# Antibody Fv against 5-carboxymethyl-2-hydroxymuconate isomerase

Target, the isomerase from Gammaproteobacteria: MPHFIIEYSEMIATEVQIPALLDAVHAAALSSELFPESHIKTRVIPVKFYRVGGGGHSFIHAQLRMKFGRSDAQKRALSHSVLAAIKNQRWPADVVTVEVVDMDVASYAKYIL

Starting Fv: VH: QVQLVQSGAEVKKPGSSVKVSCKASGGSISKFYLSWVRQAPGQGLEWMGWINSFAGRTNYAQKFQGRVIITADESSNTAYMELNSLKSEDTAVYYCAKGANFKGPSGSTRYTLALDIWGQGTMVTVSS VL: DIVLTQTPLSLPVSLGDQASISCRSSQSVVEYGGKAYLHWYLQKPGQSPKLLIYKASNRFSGVPDRFSGSGSGTDFTLKISRVEAEDLGVYFCSQESYNGLITFGAGTKLELK

Co-folded model of the target and the binder:
């Protein structure tokens, strides 16, 4: 159910460093106690073509997608926790952002083998 | 095809500094990690640090932290390594070397620190 | 820092022999996509090092198929099935870490008996 999608400027990390970014976000989500670990789906996406502001800036952006129904306080605590987890790794990104996105529960479909 | 050509041999006195250049051709130094690696006579390879000029970042081996400065000039496509407070044990051949890039899914670039292209080396001799 | 221990330090051979060089790491070498980020170089006398094997087992472009690499975790091996004169020199293993550090083994000199 929760989908954590992290986009980053591809040049800021070697490929061997990427699991640390993924693991930091996943661990922050787990520590929130908002989700069973088996439900958390975390992934990272390198971005080759982008512009931040007028250009020449790099970024990390985390989109924390979850079922509707958490409080504003829970969402705020999660987004700040994830932001802190990314910042503590000291990535060479000029801007780091985190957002929480409520998904439509009624239209969400899932199949597990 | 990227090629790396380094500046010529240098003889330096103890306590001085050296600045070795590494000019890239066939590709921009802003598109790969560039490392400096040294080798004292008869010894093994010792990594000193790298620069990622696109992100404006350097990373140094702890042994050289505070003594080494790695820079890049994109207009001349040239990287530099400056080593300060030279001692006789700094006598070595200094190499620049490119990190290998691989093609990932959807045209993404995968950056590594596997050193696929090396400069010819620059001998730096520190003696009185 | 991760320490790489190569054995043997000197490996005398005859042309046509099989050769085997070991690299042992003080800690598990970082993995991504099921491949350890352990690399092998050859330095011929008077020359710059050249990449032979990357990510434990992948031959770099232009490297003959008599070279093979294997291993995972802490134990890695480079094999040469039939030593040729152009294979003589010093072999180094290296690793790259999550925090972007490179370390080298001390080298193994492949030389004629």

The site centres on target residues Glu10 to Asp23, a mostly helical stretch that mixes acidic side chains with hydrophobic ones such as Met11 and Val16. Target Pro46, Lys48 and the loop around Pro92 lie at its margins. Antibody residues are labelled HC (heavy chain) or LC (light chain) and numbered sequentially along each chain.

All structures and effects described here are computed, and none has been checked by experiment. Each variant is built on and compared with the baseline, the best design up to that point.

## Contacts around target Met11, Glu15 and Pro92

The first variant combines HC phenylalanine 54 to leucine, HC arginine 110 to threonine and LC tyrosine 37 to leucine. Computed binding goes down sharply, and the complex cannot be modelled with confidence. In the baseline, HC Phe54 rests on target Met11, HC Arg110 lies against target Glu15, and LC Tyr37 hydrogen-bonds to Glu15 while covering it and target Val16. All the replacements are smaller, so lost packing is a plausible cause, but no single mutation can be blamed.

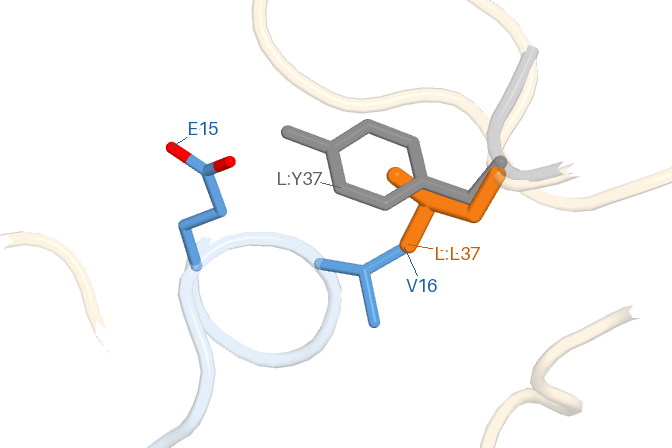
LC tyrosine 37 to leucine, overlaid on the baseline pose near target Glu15 and Val16, with the old side chain gray, the new one orange and target residues blue. In every panel, a dashed line is a polar contact in that particular model; the text counts only contacts that most of the models share.

HC arginine 57 to tyrosine, in CDR-H2, is predicted to be neutral. The tyrosine ring lies against target Pro92, as the arginine does. Either long side chain can apparently cover the proline, and the positive charge seems dispensable. The baseline keeps arginine.

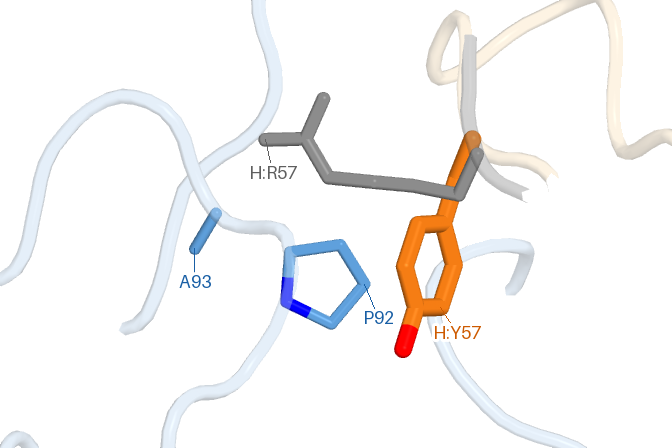
HC arginine 57 to tyrosine, beside target Pro92 and Ala93.

## The light chain along the target helix

LC tyrosine 32 to serine leaves predicted binding about the same. The CDR-L1 tyrosine sits against target Glu15 and Pro19, whereas serine only grazes Glu15. Losing the ring at so little cost suggests that these contacts are peripheral. Tyrosine stays.

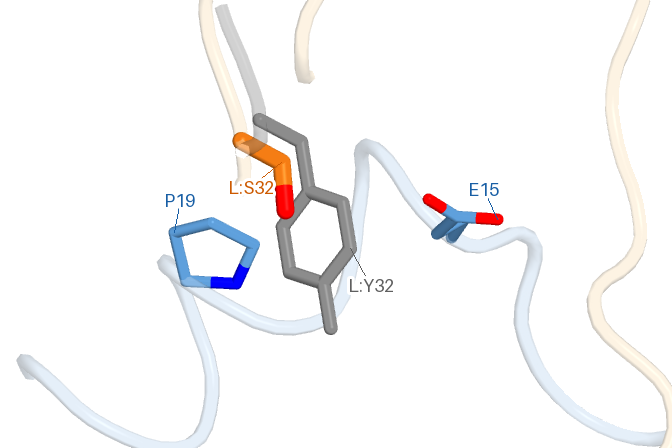
LC tyrosine 32 to serine, with target Glu15 and Pro19.

LC tyrosine 98 to arginine, in CDR-L3, is predicted to improve binding by a large margin. The tyrosine packs against target Val16 and makes a backbone hydrogen bond with target Gln17. Arginine instead donates a hydrogen bond to the backbone of Val16. A long, positively charged donor may suit an exposed backbone carbonyl on this acidic stretch, although the contact change alone is modest for so large an effect. This variant becomes the baseline.

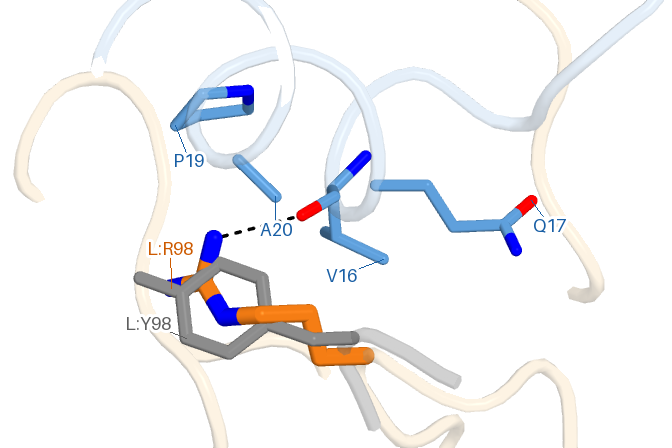
LC tyrosine 98 to arginine, among target Val16, Gln17, Pro19 and Ala20.

## Both chains around target Thr14 to Gln17

The next variant carries HC tyrosine 111 to histidine, LC tyrosine 37 to phenylalanine and LC glycine 100 to alanine. It is a better predicted binder, and all three mutations enter the baseline. In CDR-H3, HC His111 gives up the tyrosine's hydrogen bond and packing with target Glu10, but keeps target Met11, reaches target Thr14 and preserves the main-chain hydrogen bond with target Glu15. LC Phe37 still covers Glu15 and target Val16, without the hydroxyl that bonded to Glu15. LC Ala100 adds a methyl against target Gln17, which glycine hardly reaches.

Elsewhere, HC Tyr33 gains a hydrogen bond to the target Met11 backbone, LC Tyr32 meets target Ile18, and LC Glu96 gains packing on Val16. HC Thr112 eases away from Glu15, and LC Arg98 loses its bond to Val16. A closer overall fit may outweigh the lost hydrogen bonds, but the credit belongs to the set.

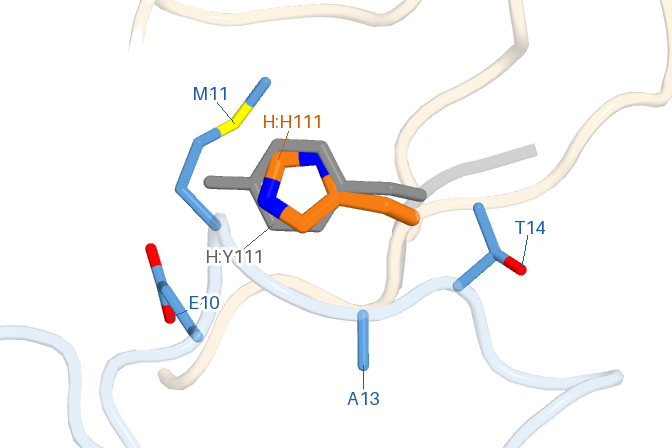
HC tyrosine 111 to histidine, with target Glu10, Met11, Ala13 and Thr14.

Combining LC valine 30 to isoleucine, LC phenylalanine 37 to tyrosine and LC alanine 100 to leucine is predicted to impair binding severely. No reliable pose emerges. In the baseline these positions line target Glu15, Val16 and Gln17, and each mutation adds bulk. Earlier designs accommodate LC Tyr37, so crowding of Gln17 by LC Leu100 is a reasonable suspect, though it is not tested alone. The baseline is unchanged.

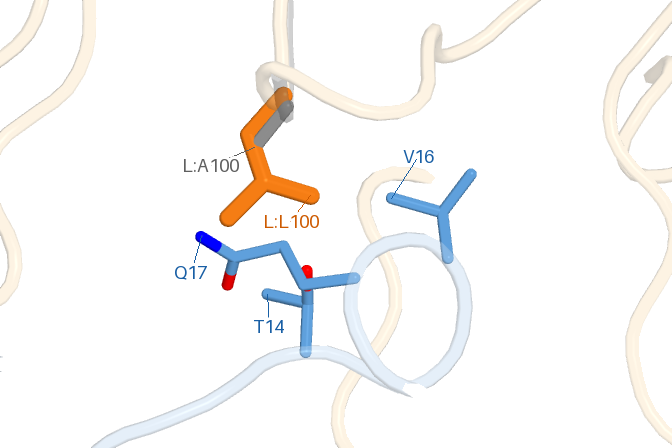
LC alanine 100 to leucine, overlaid on the baseline pose near target Thr14, Val16 and Gln17.

HC lysine 31 to proline, HC leucine 113 to phenylalanine and LC glutamate 96 to serine together give a much poorer predicted binder. Its placement on the target is uncertain. In the baseline, HC Lys31 only brushes target Met11, HC Leu113 sits on target Thr14, and LC Glu96 lies against target Val16. Proline could distort CDR-H1, phenylalanine could crowd Thr14, and serine could leave a gap at Val16. The variant cannot separate these possibilities and is dropped.

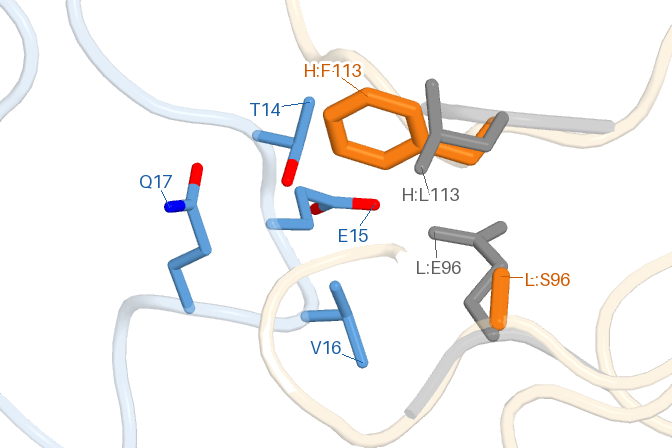
HC leucine 113 to phenylalanine and LC glutamate 96 to serine, overlaid on the baseline pose near target Thr14, Glu15, Val16 and Gln17.

LC phenylalanine 37 to arginine, on its own, is predicted to be strongly deleterious. The phenylalanine spans target Glu15 and Val16, and with arginine no dependable complex is obtained. A positive charge might look attractive beside a glutamate, but this position also has to cover a hydrophobic valine. The likely need is a flat aromatic face, which both tyrosine and phenylalanine supply. Phenylalanine stays.

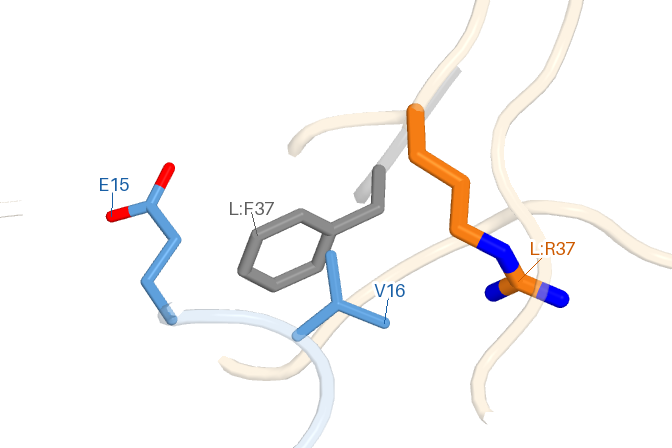
LC phenylalanine 37 to arginine, next to target Glu15 and Val16.

With LC valine 30 to isoleucine alone, computed binding holds about level. Isoleucine keeps the contact with target Val16 and extends to target Pro19, while HC His111 picks up target Glu10. The extra carbon fits without an evident benefit, so the baseline keeps valine. This mutation is therefore unlikely to explain by itself the drop seen when it accompanies LC Tyr37 and Leu100.

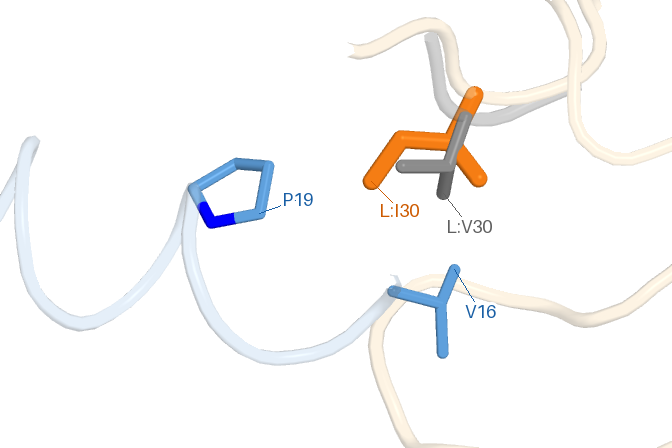
LC valine 30 to isoleucine, with target Val16 and Pro19.

## CDR-H1 and its neighbours at target Met11 and Thr14

A variant with HC tyrosine 33 to aspartate, HC leucine 113 to phenylalanine and LC tyrosine 32 to phenylalanine is predicted to weaken binding greatly. It yields no trustworthy pose and is set aside. In the baseline, HC Tyr33 hydrogen-bonds to the target Met11 backbone and packs against Met11 and target Thr14, which HC Leu113 also touches. LC Tyr32 lies on target Ile18 and Pro19. Since that position tolerates serine in an earlier design, the heavy-chain mutations are the likelier causes.

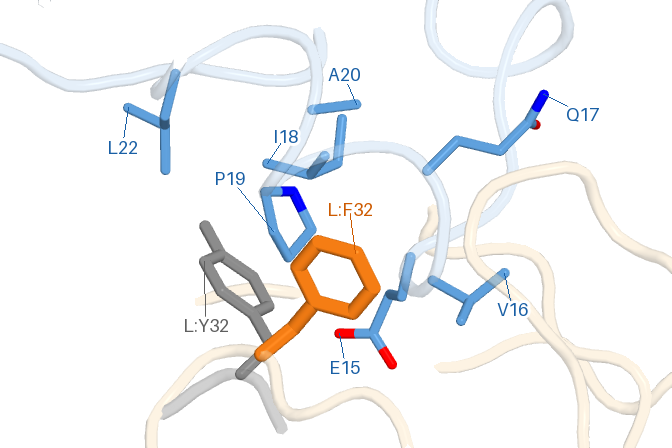
LC tyrosine 32 to phenylalanine, overlaid on the baseline pose beside target Glu15 to Ala20 and Leu22.

When HC tyrosine 33 to aspartate is the only mutation, computed binding falls steeply. Aspartate hydrogen-bonds to target Thr14, but loses the ring's packing and the bond to the target Met11 backbone. HC Arg57 also loses a hydrogen bond to the backbone of target Arg90, while HC Arg110 gains contact with target Pro46. A short, negative side chain is probably a poor substitute for a ring on this acidic surface. The mutation is enough to cause a large drop without the other two in the preceding variant, and tyrosine is retained.

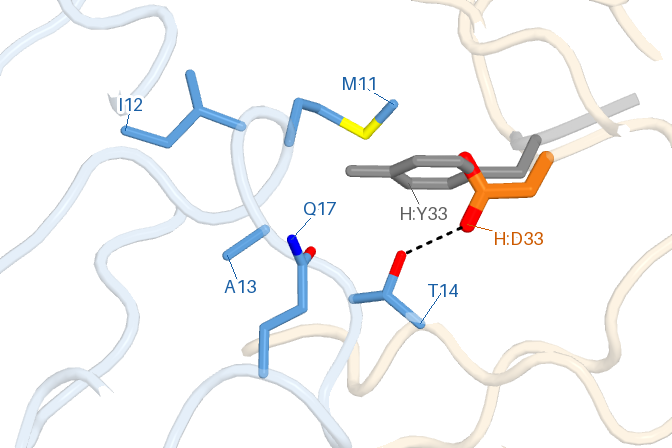
HC tyrosine 33 to aspartate, with target Met11, Ile12, Ala13, Thr14 and Gln17.

## CDR-H3 and the light chain at target Glu15 and Val16

HC arginine 110 to leucine is predicted to strengthen binding. In the baseline the arginine both packs against target Glu15 and forms a salt bridge with it. Leucine keeps only the packing, and LC Tyr32 loses touch with target Ile18, so the contacts do not readily explain the gain. One possibility is that LC Lys55 already satisfies the charge of Glu15, leaving a compact hydrophobic side chain as the better fit. Leucine joins the baseline.

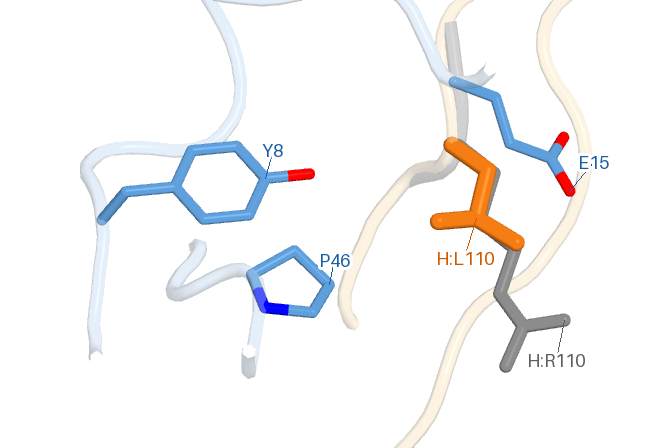
HC arginine 110 to leucine, near target Tyr8, Glu15 and Pro46.

HC glycine 104 to threonine, HC threonine 112 to valine and LC glycine 33 to arginine are together predicted to be neutral. HC Thr104 just reaches target Pro46, HC Val112 packs more fully against target Glu15, and LC Arg33 finds no lasting partner. Nearby, HC Ser108 gains a hydrogen bond to the Pro46 backbone, and HC Thr109 and His111 gain packing on target Glu10 and Thr14, respectively. In exchange, HC Pro105 leaves Pro46, HC Thr109 loses its bond to target Lys48, and LC Arg98 leaves target Ala20. Gains and losses may cancel, and none of the mutations is kept.

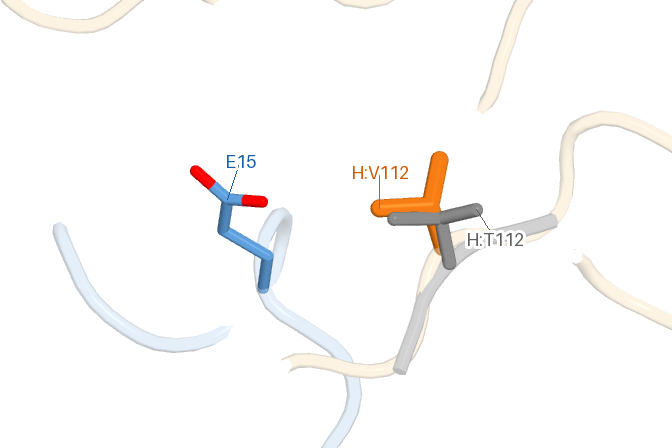
HC threonine 112 to valine, beside target Glu15.

LC serine 97 to asparagine makes little difference to predicted binding. Both residues only skim target Val16. Neighbouring LC Arg98 loses the salt bridge it makes with target Asp23 in the baseline, which suggests that this bridge is not the sole source of the arginine's benefit. Serine stays.

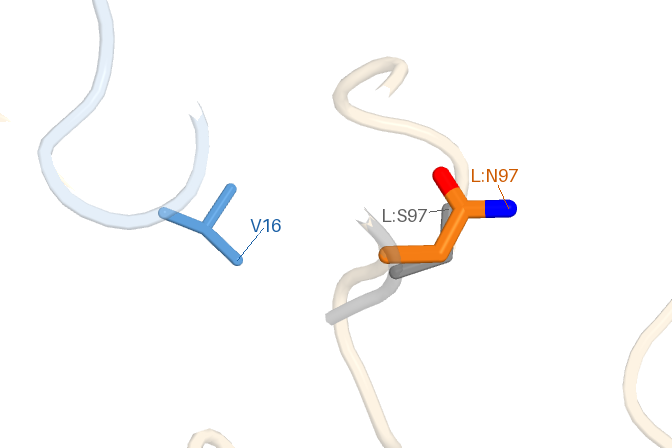
LC serine 97 to asparagine, beside target Val16.

## The resulting design and what the site favors

The best design carries HC Leu110 and His111 with LC Phe37, Arg98 and Ala100. It is a far better predicted binder than the starting Fv, and its interface is modelled with confidence.

Its sequence: VH: QVQLVQSGAEVKKPGSSVKVSCKASGGSISKFYLSWVRQAPGQGLEWMGWINSFAGRTNYAQKFQGRVIITADESSNTAYMELNSLKSEDTAVYYCAKGANFKGPSGSTLHTLALDIWGQGTMVTVSS VL: DIVLTQTPLSLPVSLGDQASISCRSSQSVVEYGGKAFLHWYLQKPGQSPKLLIYKASNRFSGVPDRFSGSGSGTDFTLKISRVEAEDLGVYFCSQESRNALITFGAGTKLELK

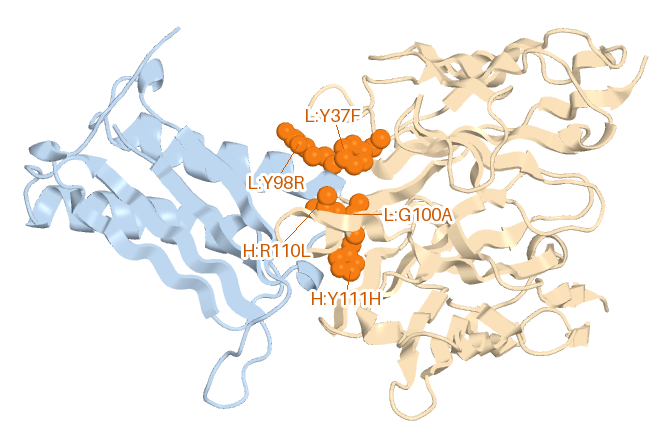
The whole complex, with the target pale blue, the binder pale orange and side chains that differ from the start as orange spheres.

The predictions favor close packing along target Met11 to Gln17, anchored by backbone hydrogen bonds. HC Tyr33 supplies both, with a ring over target Met11 and Thr14 and bonds to the backbone of Met11 and Ala13. LC 37 favors an aromatic ring over target Glu15 and Val16, while HC 110 prefers leucine to arginine. LC 98 strongly prefers arginine to tyrosine, and in this design it reaches target Ala20 and Asp23. HC His111 and LC Ala100 are supported only as a set with LC Phe37.

HC Thr109 bonds to target Glu10 and Lys48, and LC Lys55 pairs with target Glu15, though neither is tested by mutation. HC 57 and LC 30, 32 and 97 tolerate the single substitutions tried.

The predictions argue most clearly against aspartate at HC 33 and arginine at LC 37. Extra bulk at HC 113 or LC 100 is also suspect, but appears only alongside other mutations. Although the site is acidic, the predictions favor positive charge selectively: arginine helps at LC 98, while the positions at HC 110 and LC 37 do better with hydrophobic side chains.